Q: A methionine at the very tip of the target chain forms part of this site, alongside charged helices and a short hydrophobic strand. The target is a VRR-NUC domain-containing protein, and the binder is an antibody Fv.

The target sequence is: MRESEIERRLAVSVKKMGGMAVKFTSPGLDGVPDRIVLLPGRKIAFVELKAPGKKPRPLQVKRMRQLKSLGFPVYVVDGVEQIGGVLDEICAT

The starting design is: VH: QVQLVQSGAEVKKPGSSVKVSCKASGYTFTDYLISWVRQAPGQGLEYLGYILDGGVYTNYNDKFKGRVTITADKSTSTAYMELSSLRSEDTAVYYCARGSWGGSSSAFAVWGQGTMVTVSS VL: DVVMTQSPLSLPVTLGQPASISCRSSQSLDEFTAKSQLYWFQQRPGQSPRRLIYKVSNLASGVPDRFSGSGSGTDFTLKISRVEAEDVGVYYCMQRITSLPTFGQGTKLEIK

Predicted starting complex, target first:
């Protein structure tokens, strides 16, 4: 499967929960995660999408650790089967 | 009442193919992954790949690189795993298992009985 | 790939005594993934694998409470408080934090 299929499944799943999965860009900061997931009740997490078996680049890992150090949940998703568990965890925060 | 019933044992020659079936019952077939795992004699478990939603989503272990093909027939609630270009090291018991979709509590909770595939000349 | 390493590989135990099996991952199972995607399976002789524990510490339906799981990060443990004869078999840990689940090499539990 391709990264775009994972992205589409994430967006559908988030929308069913009443949330938004939006593209995250920062022109002045390289390596930020691809998406912000927003769910009802002030639930927020960053999600890096990858094609199956692909891993974040070192700069992406650095950025993800910075975001985690600020207290935000951060996830790497490289398969549609991971989405349910990630969303359950975001809801529980 | 969730069950996975696999096809019977097979004896194959090197270079041939095998297709193992896994018939699911007791749940909505398209809501869960069917995963395939193998176990060589006296060895551990090795993941092959999965199929979800009757074939809309598939994923494979790159170790098998195009030799494994996983398909499904929604009308019979049956998944298939085909392994081509068989070698002696492909001799193993092949399992299907219901993988996780819809939460961790259902992940790998149900396994098929296993299908012995023997590759010998 | 995430490598799962079990110890010991062979575990002879006296009936009624405790047993402990270790599983270590090559990378954290809690960084950038849904937390605690670590599973334990039991395979009795001649049988299919049976799930014992999901998400590190949750007992599967029908599993006796003498089994318990714990751990975080890279280090995880399966414990049996008092080993019974029916516990003979091979125990596997599995990670499910990526699109490629991987298993430990197995721990063979035997009654000595």

How do the two meet?

A: Every structure and outcome here is a computed picture of the interface, with no laboratory measurement behind it. Numbering runs sequentially along each chain, without an antibody scheme, and binder residues are marked VH or VL.

In CDR-H2, VH T58 makes a backbone hydrogen bond with that methionine, target M1, and VH Y50 hydrogen bonds to target E81. CDR-L1 sets VL F32 between a target helix and strand, while VL S99 in CDR-L3 hydrogen bonds to target D78.

Q: What does VL D30E do in CDR-L1?

A: The modelled interface deteriorates. The aspartate only grazes target K68, and the glutamate mutant cannot be placed with confidence. The charge is unchanged, so the extra length may disturb the loop, but the contacts do not establish a cause.

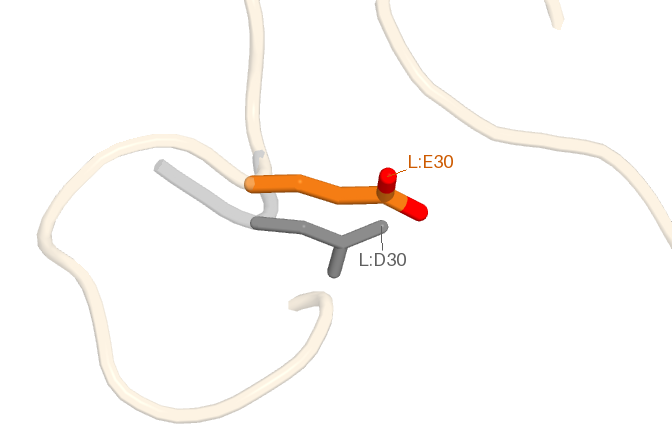
VL D30E, with the old side chain gray and the new one orange; target residues, blue in these close-ups, are too distant to be drawn here. Each close-up shows one of several predicted models, with close polar atoms joined by dashes; some don't hold up in repeat predictions, and the text doesn't count them.

Q: And next door, VL E31L?

A: That is a predicted loss. The glutamate forms a salt bridge with target R65, which uncharged leucine cannot do. The mutant has no reliable modelled position, so the missing charge pair is only a likely explanation.

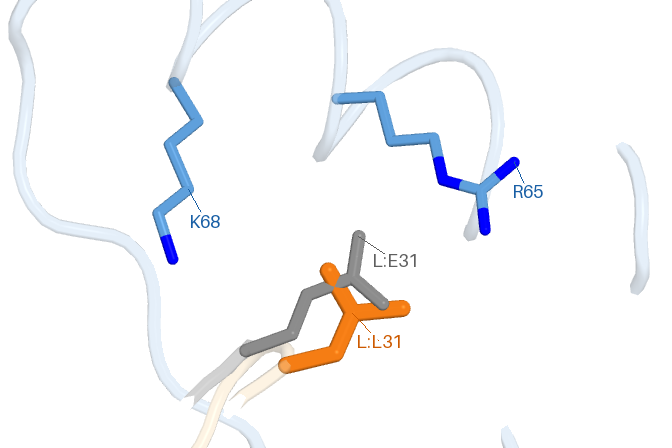
VL E31L with target R65 and K68.

Q: How does VH Y57W fare in CDR-H2?

A: The modelled interface deteriorates, and the starting design remains the running best. Tyrosine rests against target V80, whereas the placement of the tryptophan mutant is uncertain. The larger ring may not fit the same space, even though both residues are aromatic.

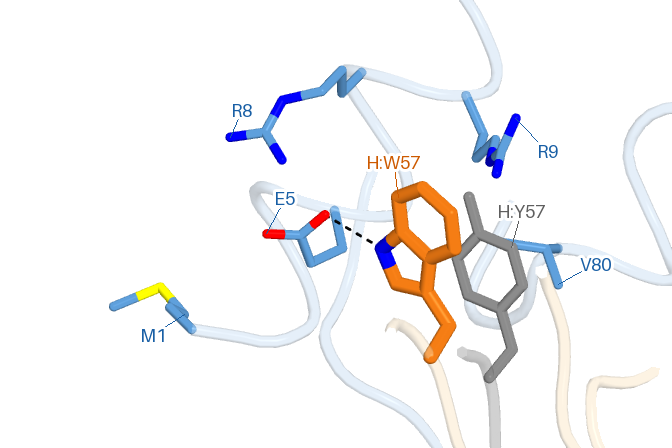
VH Y57W with target M1, E5, R8, R9 and V80.

Q: What about VH V56R, in the same loop?

A: It brings a predicted gain and becomes the running best. Valine has no consistent contact with the target, and arginine just brushes target R8. Elsewhere, VH W101 loses its packing against target E81, and VL R96 loses its hydrogen bond to that residue's backbone. These changes do not explain the gain, especially as two arginines would ordinarily repel.

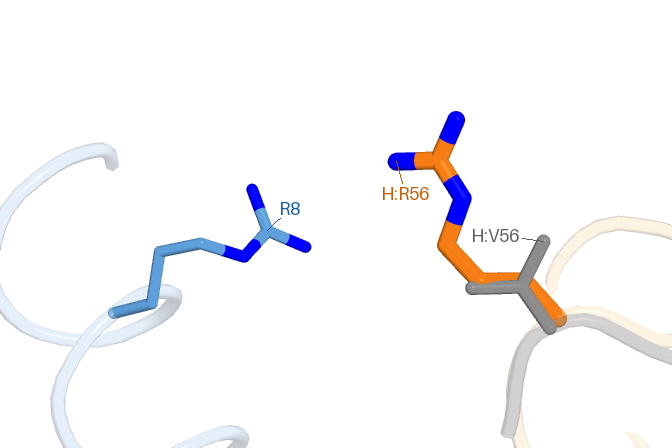
VH V56R with target R8.

Q: With that arginine carried forward, what does VH W101V do in CDR-H3?

A: The modelled interface improves, so this replacement is kept too. In the running best, tryptophan lies against target R9; valine lies against target E81 instead. A compact side chain may fit more easily beside the glutamate's carbon atoms, leaving its carboxylate free for hydrogen bonding.

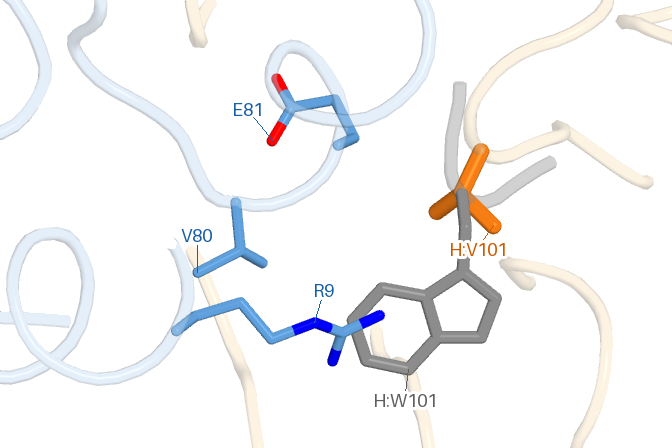
VH W101V with target R9, V80 and E81.

Q: The running best is now VH V56R/W101V. What happens with VL F32K in CDR-L1?

A: The predicted loss is large. Phenylalanine nestles among target M64, R65, K68, V74 and V76, and its backbone hydrogen bonds to that of V76. No dependable arrangement emerges for the mutant. Lysine probably suffers both from lacking a broad nonpolar ring and from bringing positive charge near target R65 and K68.

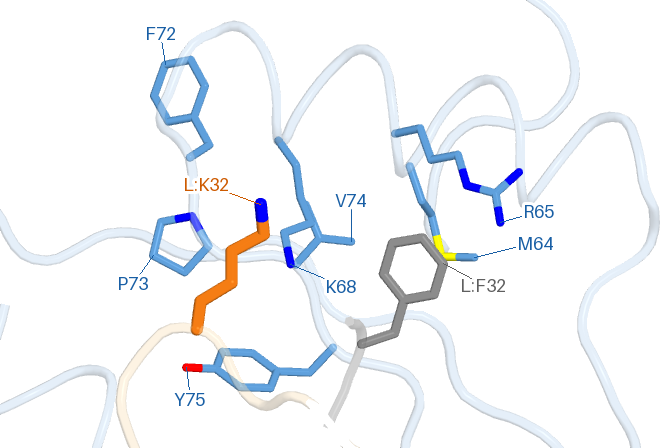
VL F32K laid onto the earlier design's pose, with target residues including M64, R65, K68 and V74.

Q: What comes of VL E31Y?

A: The modelled interface deteriorates sharply. At this stage the glutamate has its salt bridge to target R65 and a backbone hydrogen bond to target K68, while the tyrosine mutant's contacts are too uncertain to describe. With both leucine and tyrosine faring worse, the position appears to need negative charge more than hydrophobic surface.

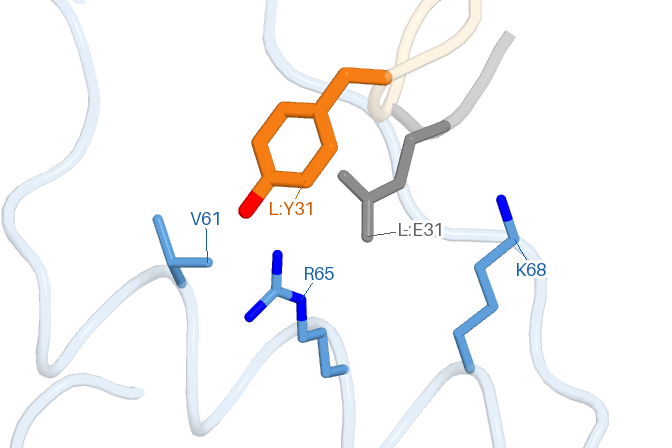
VL E31Y with target V61, R65 and K68.

Q: And VL F32N?

A: It gives a large predicted loss. The ring that spans the target's helix and strand, from M64 across to V74 and V76, gives way to a small polar amide, and the mutant cannot be positioned reliably. Asparagine is neutral, which suggests that losing nonpolar packing is costly even without lysine's charge.

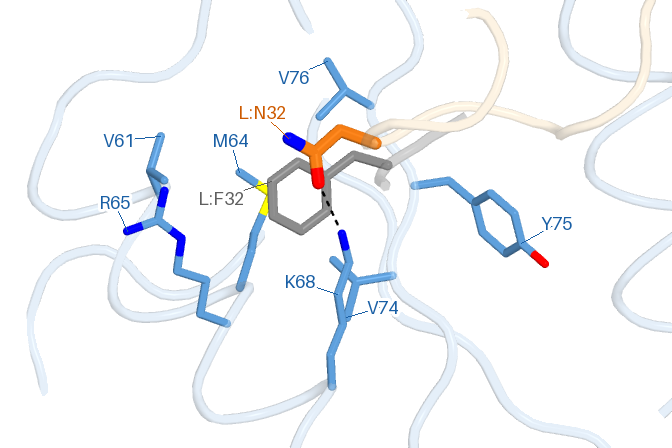
VL F32N with target residues including M64, R65, V74 and V76.

Q: Back in CDR-H2, how does VH R56Y compare?

A: It is a predicted loss, so arginine stays. Arginine sits near the like charge of target R8, which tyrosine only skims. The mutant also gains a salt bridge from VH D53 to target R9, and packing of VH Y57 against target M1 and E5. All this looks favorable, so the contacts leave the result unexplained.

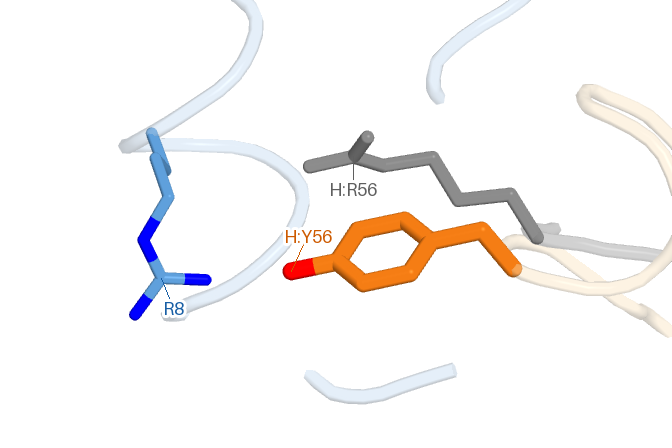
VH R56Y with target R8.

Q: What does VL A34I do in CDR-L1?

A: The modelled interface improves, and isoleucine joins the running best. Alanine reaches only target G85, whereas isoleucine covers Q82, G85, V86 and E89 along the same helix. Glycine leaves a hollow on a helix surface, and the larger hydrophobic side chain plausibly fills it.

More distant shifts may contribute. VH D53 gains a salt bridge with target R9, VH Y57 meets target M1, and VH R56 is no longer close to target R8, although VL S99 loses its packing against target P52.

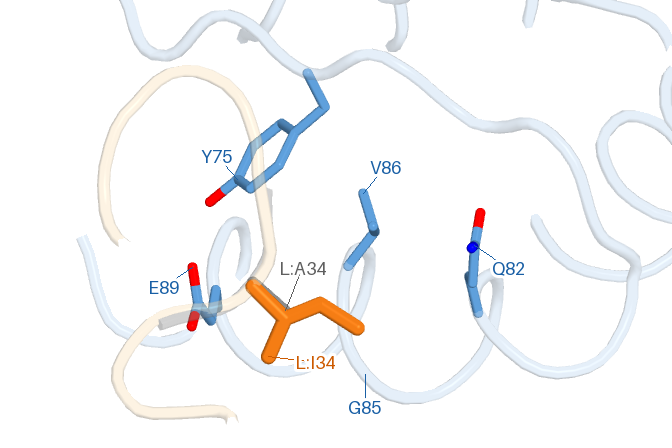
VL A34I with target Y75, Q82, G85, V86 and E89.

Q: On that background, what is the effect of VH D53T in CDR-H2?

A: A predicted loss follows. Aspartate pairs with target R9, while threonine makes no lasting contact with the target. VH Y57 picks up packing against target E5 and a hydrogen bond to target R8, but these apparently do not make up for the salt bridge.

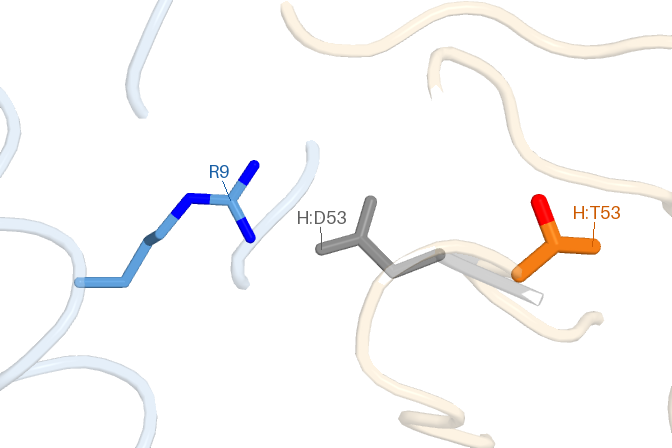
VH D53T with target R9.

Q: How does VL F32Y turn out?

A: The modelled interface deteriorates. Phenylalanine now contacts target M64, R65, V74, Y75 and V76. Tyrosine keeps the backbone hydrogen bond to V76, but its packing shifts to M64, K68 and V74. The salt bridge from VL E31 to target R65 also disappears, as does the contact of VH Y57 with target M1. The added hydroxyl may force the ring into a less suitable position.

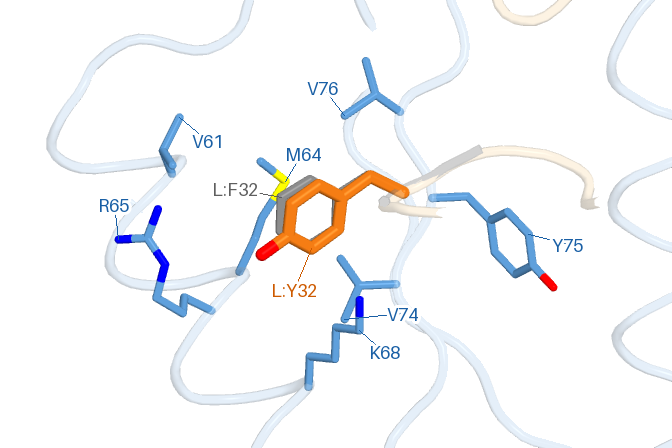
VL F32Y with target residues including M64, R65, K68, V74 and V76.

Q: What about VL F32L?

A: This mutant shows a predicted loss. Leucine preserves the backbone bond to target V76 and the packing against M64 and V74, but gives up phenylalanine's packing against R65, Y75 and V76. It seems hydrophobic enough to occupy the patch, yet too small to cover it.

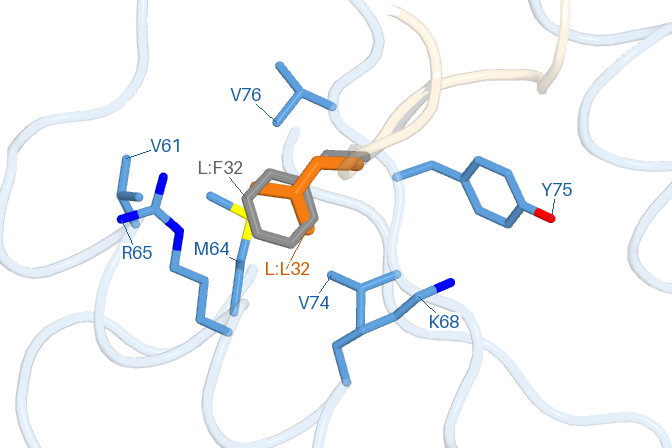
VL F32L with target residues including M64, R65, V74, Y75 and V76.

Q: One position along, what does VL T33V do?

A: The modelled interface comes out about level, and the running best keeps threonine. Threonine lightly touches target V74, Y75 and E89, and the similarly shaped valine grazes Y75 and E89. Packing of VH Y57 against target M1 and of VL F32 against target V76 drops out at no clear cost. The threonine hydroxyl appears to matter little.

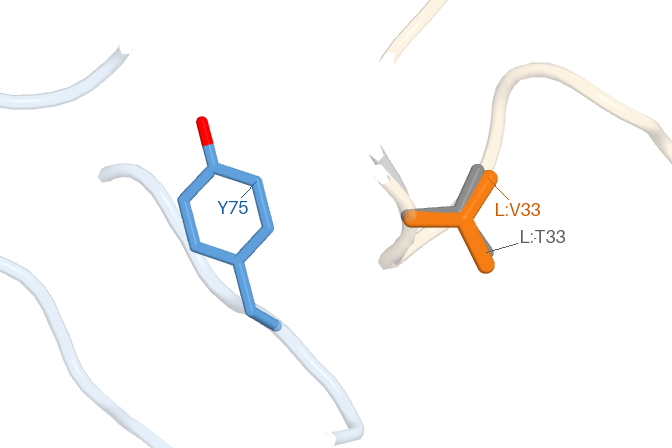
VL T33V with target Y75.

Q: And VL F32V?

A: The modelled interface deteriorates greatly. Phenylalanine bridges target M64 and R65 to the strand from V74 to V76, while the valine mutant has no trustworthy placement. Valine is shorter than leucine and branches closer to the backbone, so it probably cannot reach far enough into the patch. Hydrophobicity alone seems insufficient.

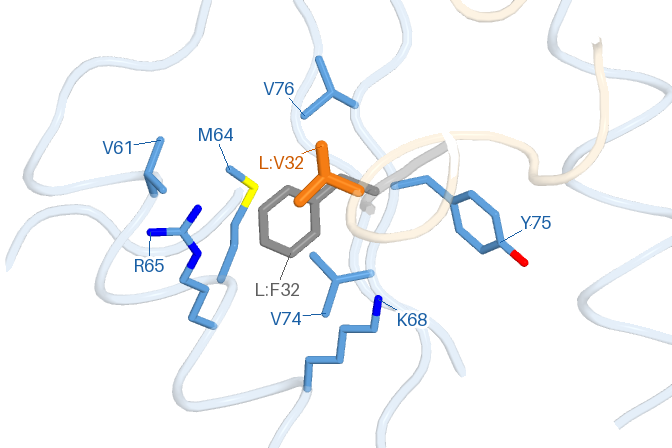
VL F32V laid onto the earlier design's pose, with target residues including M64, R65, V74 and V76.

Q: In CDR-L3, what happens with VL T98K?

A: The result is a predicted loss. Both threonine and lysine make only glancing contact with target D78, E81 and Q82, so the added charge finds no salt bridge. Neighboring VL S99 gains a hydrogen bond to target E81 but loses hydrogen bonds to the side chain and backbone of target D78. VH D53 also loses its bridge to target R9, and VH R56 comes near target R8 again. The cost may lie in these indirect shifts.

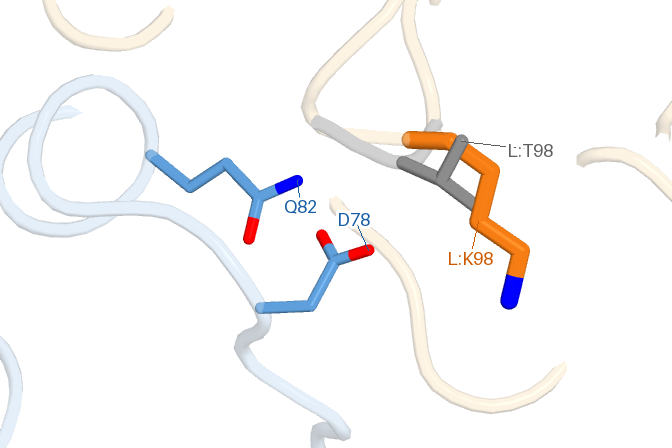
VL T98K with target D78 and Q82.

Q: Which design is best overall?

A: It combines VH V56R/W101V with VL A34I, for a large predicted gain over the start and a confidently modelled interface.

Its sequence is: VH: QVQLVQSGAEVKKPGSSVKVSCKASGYTFTDYLISWVRQAPGQGLEYLGYILDGGRYTNYNDKFKGRVTITADKSTSTAYMELSSLRSEDTAVYYCARGSVGGSSSAFAVWGQGTMVTVSS VL: DVVMTQSPLSLPVTLGQPASISCRSSQSLDEFTIKSQLYWFQQRPGQSPRRLIYKVSNLASGVPDRFSGSGSGTDFTLKISRVEAEDVGVYYCMQRITSLPTFGQGTKLEIK

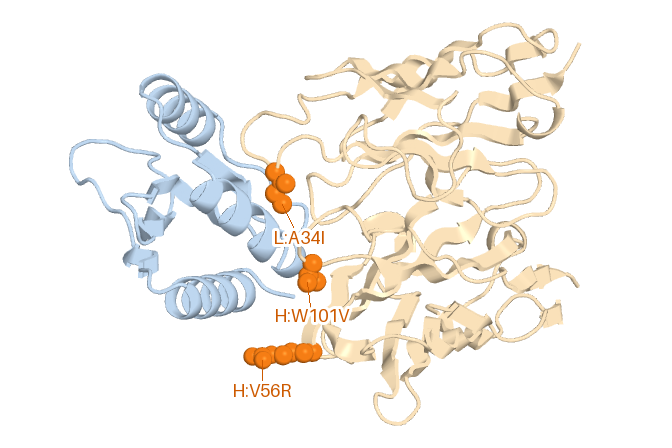
The whole final complex, with the target pale blue, the binder pale orange and the side chains of VH V56R/W101V and VL A34I as orange spheres.

Q: What does this target want from a binder?

A: The predictions favor a CDR-L1 with phenylalanine at VL 32 between the target's helix and strand, glutamate at VL 31 facing target R65, and isoleucine at VL 34 over target G85. In VH, they favor aspartate at 53 opposite target R9, a compact valine at 101 beside target E81, and tyrosine at 57 against target M1 and V80. Arginine is preferred at VH 56, for no evident reason.

The best model also retains hydrogen bonds from VH Y50 to target E81, VH T58 to target M1, VL K35 to target E89 and VL S99 to target D78, though no mutant tests those positions directly.

The predictions argue against removing the acids at VL 31 and VH 53, enlarging VL D30 or VH Y57, and placing lysine at VL 98 merely because target acids are nearby. Above all, they favor leaving VL F32 intact: even tyrosine and leucine fall short there, and lysine, asparagine and valine cost far more.